Substitutions in a minibinder against a Leviviricetes coat protein

The target is a coat protein from Leviviricetes, a class of RNA viruses that infect bacteria.

Target sequence: MFTDPQSVTRNSVAISLAKTKVGDLNSFYQSADGNYTLTISHQETNSQRVRTLVKLTERKVVTDPLSTANDYDTCQFQMTIDRPLVGWSATEIGYMVTALTGLVNGTGVVAKLYGEES

The binder is a helical miniprotein of 94 residues.

Starting binder sequence: SKSLLEQALELFDEFVEELIREEPGLRRAIEKIGRKYRAQIEAAGNDSDDIYFILIQAASDLMAAGANLPVLVRLFEKLLRKFKRIVKEAKAQQ

A model of the two together, with the target as the first chain:
């Protein structure tokens, strides 16, 4: 069971995210200032798969350099896990999570992604 | 007769219009997000599993854009109930 609130730490600052449930398999969490949103959602498909979404969104005011207008914009980081109902244990899913996040967290990797390298 | 895709697009359009009526100050953001996800629903065709996933993504983006949470949840739950009903009806006719 995911607890209420959830917390993410951004640049050494813990951000508390209060829970709102939508149906049985979906929860949205949001910071008090509305600038951080976490979505945890599961879908059991017609073809005996489970699709899981974990999505973290940051909202901030961005100034248009041409018009000087200020408006909110977002940056999102998400993970989608698409698995059959049987065949992968939770432990095996955990190995894949570690593998992908370990790659992305490697030295210099985010800079390469920002520079659109593949 | 209307396809599952046509009915889903109508429900999504209704949801977007209702949200704009409740959140007129966010009209531009809601329309932008609506166009993005409407295009994705169109591309999903009659795949109800893909459409459902897209609807969740749309709700997530709308919350992140600043939509009033109680309003968004109420309208989105209504959308999901209607969507599940049309999916069930479409399966019963096959």
């Amino acid at each position: 069971m995911f607890t209420d609130p959830q917390s993410v730490t951004r640049n050494s600052v813990a951000i508390s995210l209060a829970k709102t449930k939508v149906g049985d398999l979906n929860s949205f969490y949001q910071s008090a200032d509305g600038n951080y949103t976490l979505t945890i959602s599961h879908q059991e498909t017609n073809s005996q798969r489970v699709r899981t979404l974990v999505k973290l969104t940051e909202r901030k005011v961005v100034t248009d350099p041409l018009s000087t207008a200020n408006d909110y914009d977002t940056c999102q980081f998400q993970m989608t896990i698409d698995r059959p109902l049987v065949g992968w244990s939770a432990t095996e899913i955990g190995y894949m999570v570690t593998a992908l996040t370990g790659l992305v967290n490697g030295t210099g990797v985010v800079a390469k992604l920002y520079g659109e390298e593949s | 007769s209307k396809s599952l895709l046509e009915q889903a697009l109508e429900l999504f359009d209704e949801f977007v219009e209702e949200l704009i009526r409740e959140e007129p100050g966010l009209r531009r953001a809601i329309e932008k997000i609506g166009r993005k996800y409407r295009a994705q629903i169109e591309a999903a065709g009659n795949d109800s599993d893909d459409i459902y996933f897209i609807l969740i993504q749309a709700a997530s983006d709308l919350m992140a854009a600043g939509a009033n949470l109680p309003v968004l949840v109420r309208l989105f739950e209504k959308l999901l109930r209607k969507f599940k009903r049309i999916v069930k009806e479409a399966k019963a006719q096959q």

The site lies mostly on the target's beta strands. It includes the nonpolar V22, F28 and L53, the positively charged R51, K55 and R59, many threonines and glutamines, and loop residues such as G34 and N46. The starting binder lays helix 3 across this surface, with further contacts from helix 2, helix 4 and the loop between helices 3 and 4.

All structures here are predicted, and each effect comes from comparing computed interfaces rather than from an experiment. Every candidate is made from, and compared with, the best design so far, called the parent. Substitutions always refer to the binder.

1. A67P leaves computed binding about level. Position 67 lies in the loop after helix 3, and neither alanine nor proline keeps a steady hold on the target. Proline restricts the backbone, but this brings no evident benefit, although binder D49 gains a backbone hydrogen bond to target R51. The starting design remains the parent.

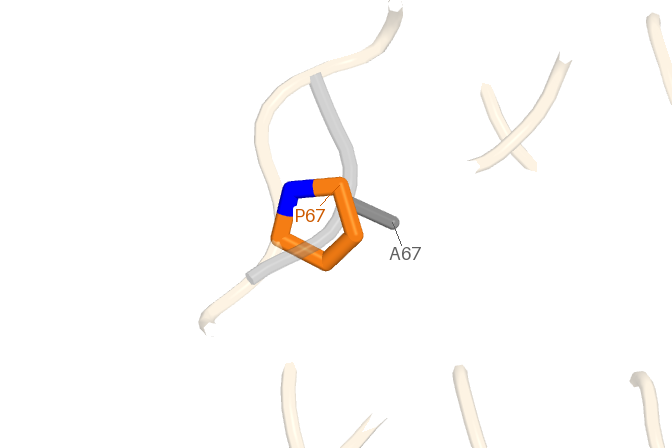
A67P, with no target residue near enough to draw; in the close-ups, old side chains are gray, new ones orange and target residues blue. Dashes in these pictures mark polar contacts in a single prediction; the description keeps to bonds found in a majority of the models.

2. With F53W, A67P and N68Y together, computed binding goes up. In helix 3, F53 meets only target L53, whereas the larger tryptophan also covers R51, T52 and T80. In the loop, P67 grazes the target and Y68 makes no lasting contact, while nearby A64 and A65 gain contacts with target T37 and R59. The broader ring is a plausible contributor, but its effect is not isolated. All three substitutions carry forward.

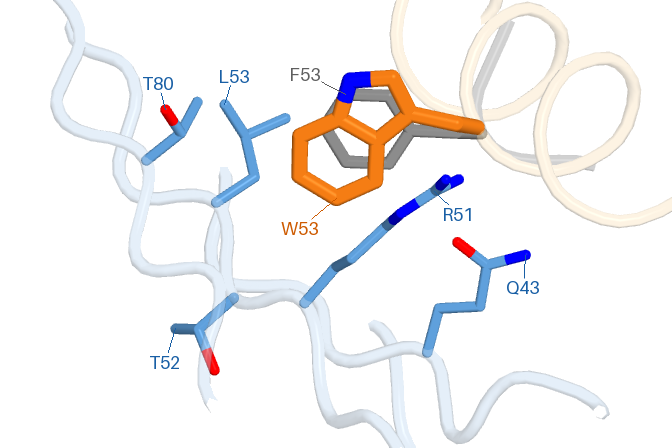
F53W beside target R51, T52, L53 and T80.

3. W53F and Q57H make no real difference to computed binding. Phenylalanine keeps only the contact with target R51. Further along helix 3, histidine preserves glutamine's hydrogen bond to target K55 and lies against that lysine, but loses the bond to Q78. Either these losses are minor or the substitutions offset each other, so tryptophan cannot be called essential. The parent stays.

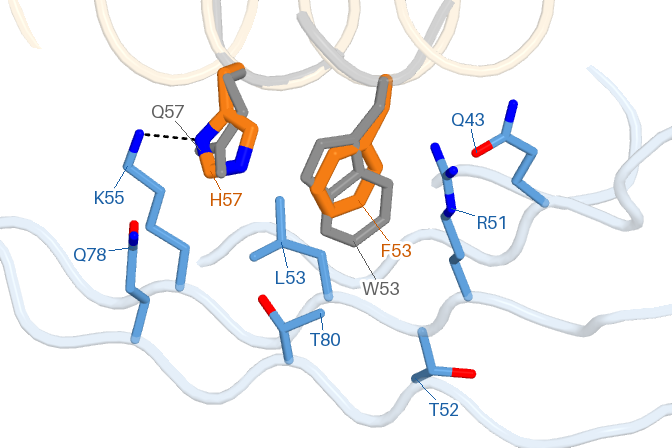
W53F and Q57H near target R51, L53, K55, Q78 and T80.

4. R28K and S48D raise computed binding. At the start of helix 3, aspartate hydrogen-bonds to target N46, just as serine does. In helix 2, the lysine in this model lacks arginine's salt bridge to target D71. These contacts do not explain the gain. The candidate becomes the parent.

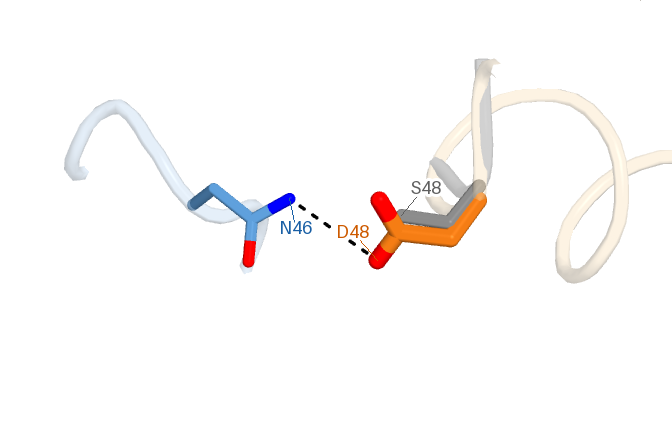
S48D next to target N46.

5. For Q40K, I54N and A59G, computed binding goes up. Position 40 in helix 2 and position 54 in helix 3 have no persistent target contact before or after. Glycine at 59 gives up alanine's contact with target F28, which binder F76 now reaches. Binder S60 gains a hydrogen bond to target K55 and P67 meets G34, while W53, Q57 and M63 each shed some packing. The binder may be settling differently on the strands, though no single substitution can take the credit. All three are kept.

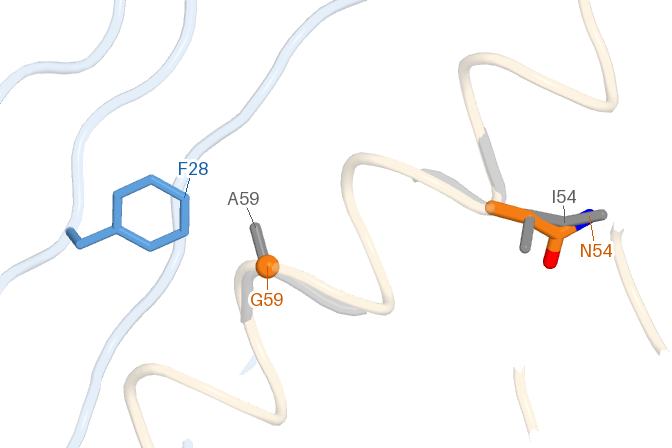
A59G and I54N, with target F28.

6. Computed binding goes down with Y68F and V73D. In the parent, Y68 in the loop and V73 in helix 4 both rest against target T20. Phenylalanine keeps the backbone hydrogen bond to target Q30 but shifts toward A32 and G34, and aspartate only brushes T20. Binder E77 also loses its contact with target V22. A charged group is probably a poor replacement for valine at this partly nonpolar patch, and the candidate is dropped.

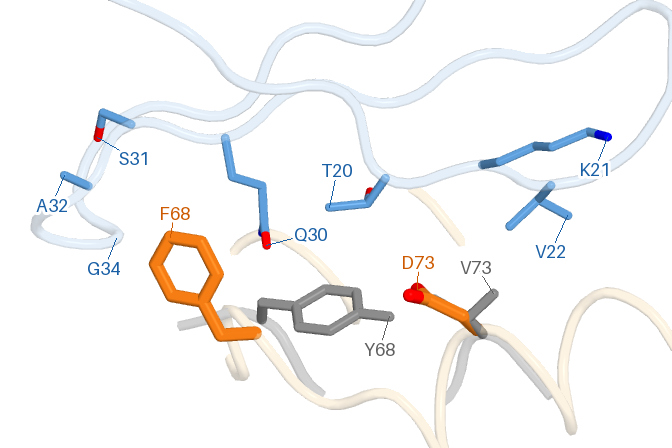
Y68F and V73D among target T20, V22, Q30, A32 and G34.

7. D48N, A64D and G66A send computed binding sharply down. N48 still bonds to target N46. Late in helix 3, D64 keeps alanine's contacts with target T37 and T57 and adds a salt bridge to K55 and hydrogen bonds to T57 and Q76. However, A66 loses the loop glycine's backbone bond to target Q30, and binder D49, Y52 and Q57 lose bonds to N46, N26 and K55. The new polar contacts may come at the cost of the overall fit. None of these substitutions is kept.

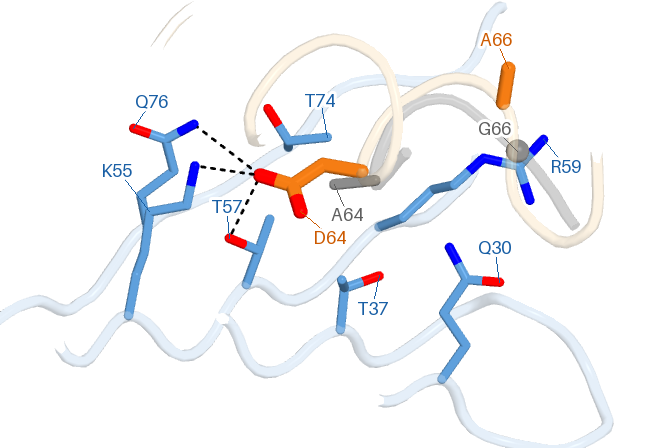
A64D and G66A near target Q30, T37, K55, T57 and Q76.

8. L69D alone lifts computed binding. This loop leucine touches target T20 in the starting design, but in the parent it has no stable target contact, and neither does the aspartate. The contacts therefore offer no explanation. Aspartate might suit the approach to helix 4, since negative charge is often favorable near a helix's amino end. This candidate is the new parent.

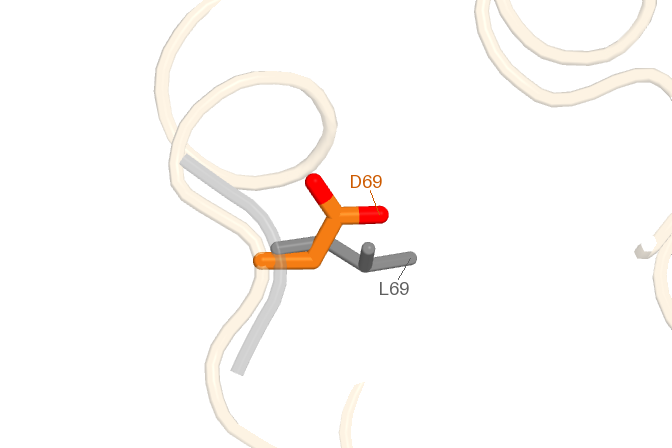
L69D, with no target residue close enough to be shown.

9. A64I and K91D bring a large drop in computed binding. Isoleucine extends alanine's contacts from target T37 and T57 to R59 and T74. In helix 4, aspartate loses lysine's hydrogen bond to target N46; binder D49 also loses contacts with N46, and Q57 its bond to Q78. Extra bulk may displace helix 3, or the charge reversal may upset a region already rich in binder aspartates. The parent is retained.

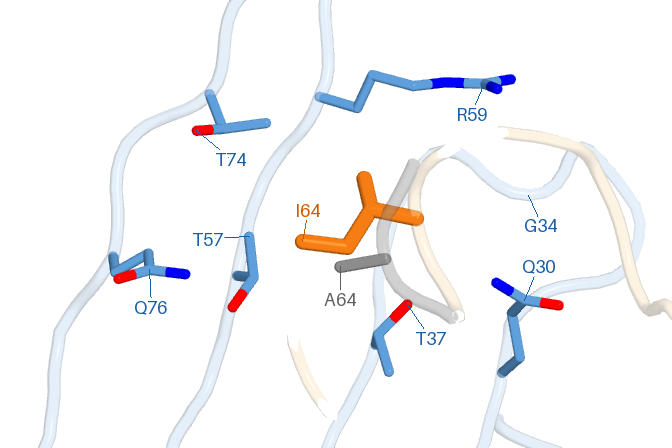
A64I against target T37, T57, R59 and T74.

10. Under M63Q and P67H, computed binding falls steeply. At the end of helix 3, glutamine keeps methionine's contacts with target F28 and Q30 and adds T37 and a hydrogen bond to T20. Histidine trades proline's packing against target G34 for bonds to the backbone of A32 and G34. Meanwhile, binder D49 and S60 lose their bonds to target R51 and K55. A polar amide may suit the F28 ring less well than methionine, and the loop may miss proline's stiffness. Both substitutions are discarded.

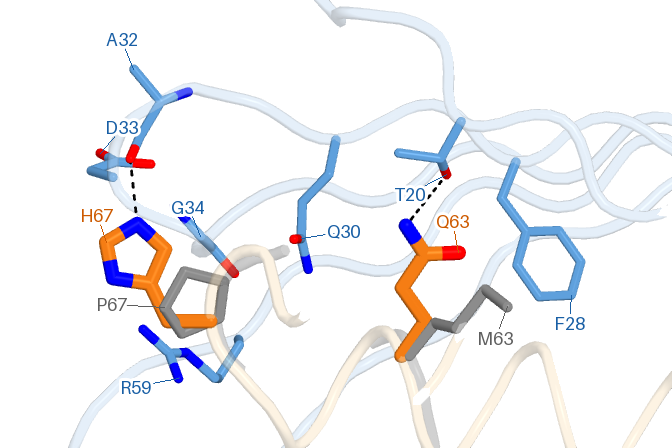
M63Q and P67H near target T20, F28, Q30, A32 and G34.

11. Y52E with Y68L takes computed binding far down. In helix 3, glutamate hydrogen-bonds to target Q43 but loses tyrosine's bond to N26. Leucine preserves the loop's contacts with target T20 and Q30. Some packing appears around target Q43 and L53, while binder S60 and M63 lose bonds to K55 and Q30. Since leucine largely stands in for Y68, losing the Y52 ring is the likelier cause. The parent is unchanged.

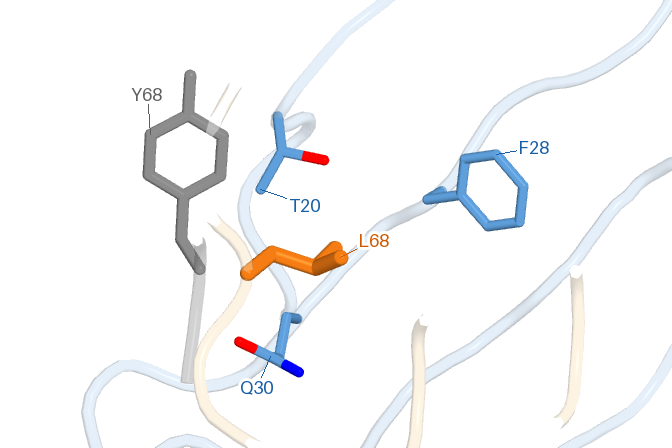
Y68L beside target T20, F28 and Q30.

12. Reverting with D48S holds computed binding roughly steady. Serine and aspartate both hydrogen-bond to target N46, and both are well suited to starting a helix. The negative charge thus seems unnecessary here, which hints that the gain in candidate 4 owes more to R28K, although the background has changed since then. The parent keeps D48.

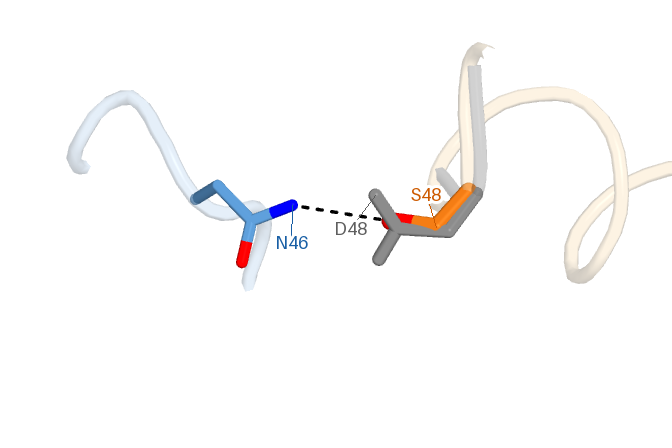
D48S next to target N46.

13. D49E and D50N lower computed binding. Early in helix 3, D49 fits against target T45 and N46 and bonds to Q43, N46 and R51. The longer glutamate keeps much of this but loses the bonds to the N46 side chain and to R51. Neutral N50 reduces the salt bridge with target R51 to a hydrogen bond, and binder D48 lets go of N46. Either length or charge could be responsible, and both aspartates stay.

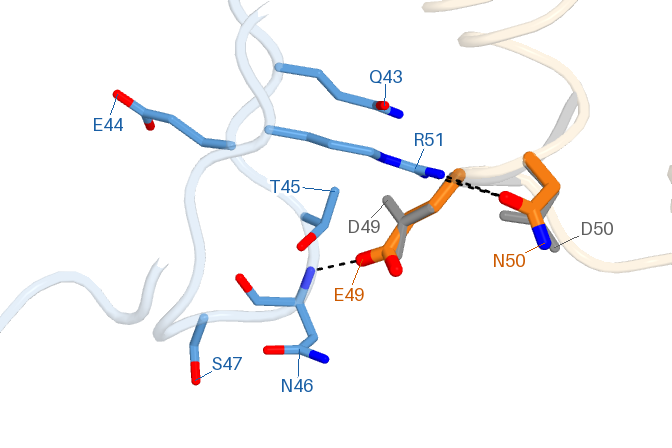
D49E and D50N near target Q43, T45, N46 and R51.

14. Computed binding drops heavily with Y52R, D61E and E77Q. Arginine only skims target N26 and Q43, which tyrosine engages directly. In helix 3, E61 keeps the hydrogen bond to target Q76 but loses the salt bridge to K55, despite having the same charge as aspartate. In helix 4, Q77 has only a faint contact with target V22. Binder Q57 and P67 also lose target Q78 and G34. Shape and reach appear to matter, though the causes cannot be separated. The candidate is set aside.

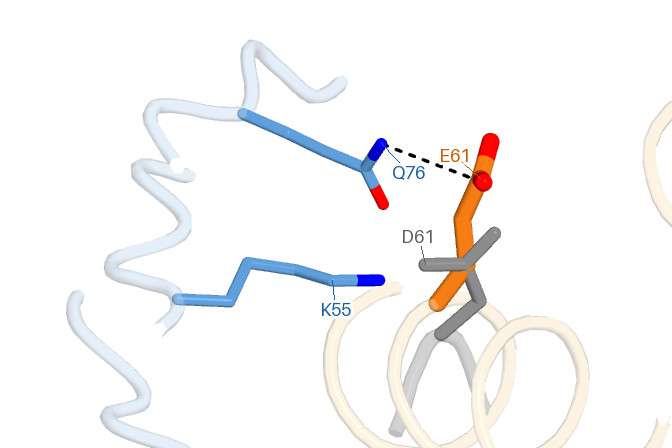
D61E with target K55 and Q76.

15. Q57K, Y68K and E77Q cut computed binding by a wide margin. K57 loses glutamine's hydrogen bonds to target K55 and Q78, and K68 keeps its backbone bond to Q30 but leaves T20. Q77 this time retains the V22 contact and bonds to the target backbone at K21 and V22. Each substitution makes the binder more positive, which probably suits this site poorly, especially beside target K55. The parent stands.

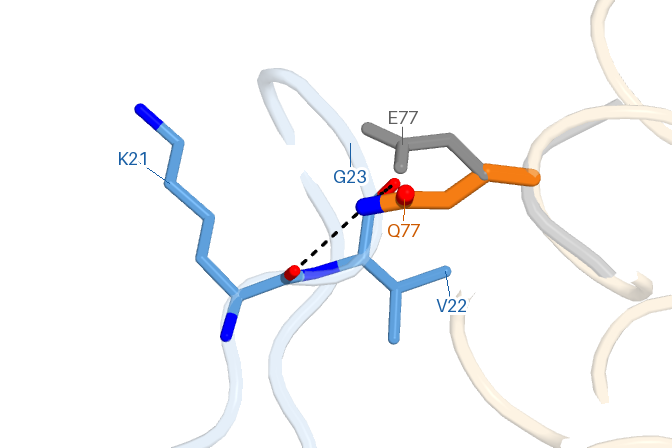
E77Q beside target K21, V22 and G23.

16. With G59F and A64V, computed binding goes down a long way. Phenylalanine reaches target V22 and F28, where glycine makes no contact, and valine adds R59 to alanine's contacts. Yet along helix 3, binder D49, Q57 and S60 lose contacts with target R51, Q78 and T39. The larger side chains may prop the helix away from the strands. Every enlargement at position 64 accompanies a large loss, though always alongside other substitutions. Neither change is adopted.

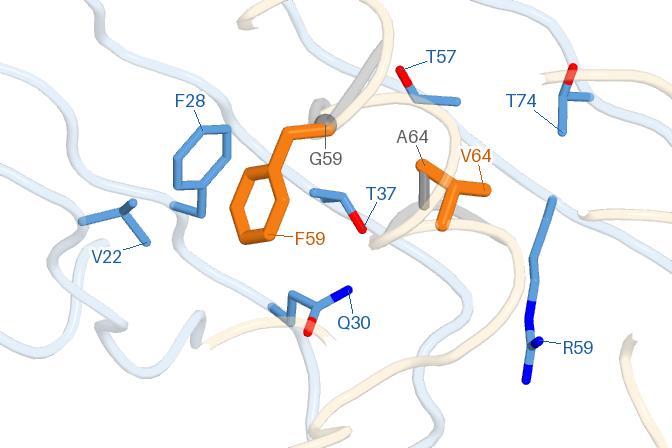
A64V and G59F near target V22, F28, T37, T57 and R59.

17. D49E and D50E push computed binding far down. Both charges are preserved, and E50 still forms the salt bridge to target R51. However, E49 loses aspartate's bond to R51 and its hold on the N46 side chain, and binder D48 again releases N46. Together with candidate 13, this suggests that the region needs aspartate's short reach, and that charge alone is insufficient. The parent is kept.

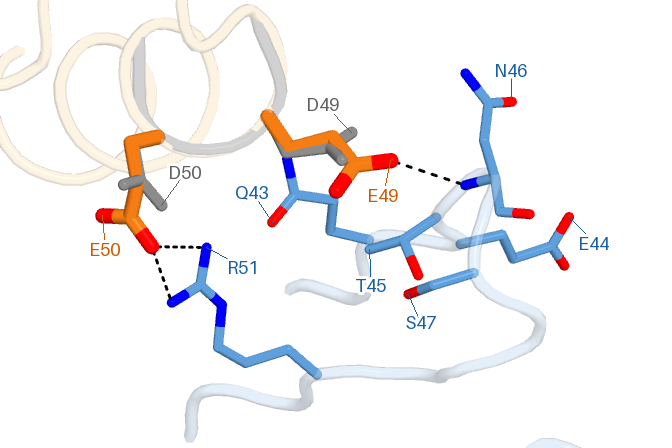
D49E and D50E near target Q43, T45, N46 and R51.

The best design overall is candidate 8, which carries R28K, Q40K, S48D, F53W, I54N, A59G, A67P, N68Y and L69D. Its computed binding is far above that of the starting design, and its interface is predicted with confidence. In the final model, binder K28 does form a salt bridge with target D71, so its absence in candidate 4 deserves little weight.

Final binder sequence: SKSLLEQALELFDEFVEELIREEPGLRKAIEKIGRKYRAKIEAAGNDDDDIYWNLIQAGSDLMAAGPYDPVLVRLFEKLLRKFKRIVKEAKAQQ

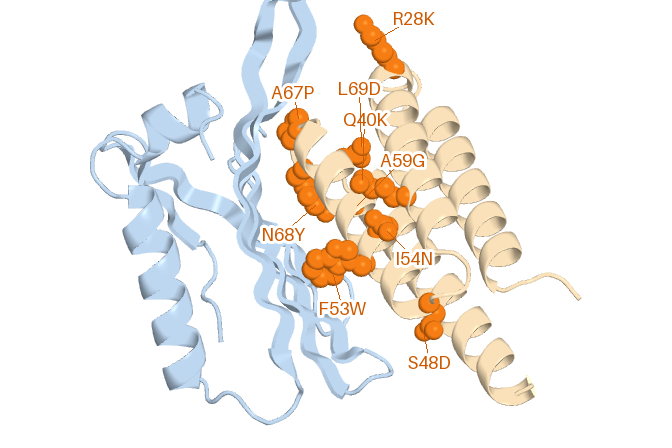
The final complex, with the target pale blue, the binder pale orange and side chains that differ from the start as orange spheres.

Against this target, the predictions favor a closely fitted helix 3. Near its start, they favor aspartates at binder positions 49 and 50 for target N46 and R51, serine or aspartate at 48, tyrosine at 52 for N26 and Q43, and an aromatic ring at 53. In the middle, Q57, S60 and D61 supply polar partners for target K55 and its neighbors. Toward the end, the preference is for small residues at 59 and 64, methionine at 63 against target F28, and a loop of G66, P67 and Y68 beside T20, Q30 and G34, followed by aspartate at 69. Helix 4 offers nonpolar V73 and F76 to target T20, V22 and F28, and K91 to N46.

The predictions disfavor lengthening the interface aspartates, adding bulk at 59 or 64, placing charge at 52 or 73, and putting lysine at 57 beside target K55. Most of these preferences come from combined substitutions and remain inferences. Across them, a new local contact tends not to help computed binding when established contacts along helix 3 are lost with it.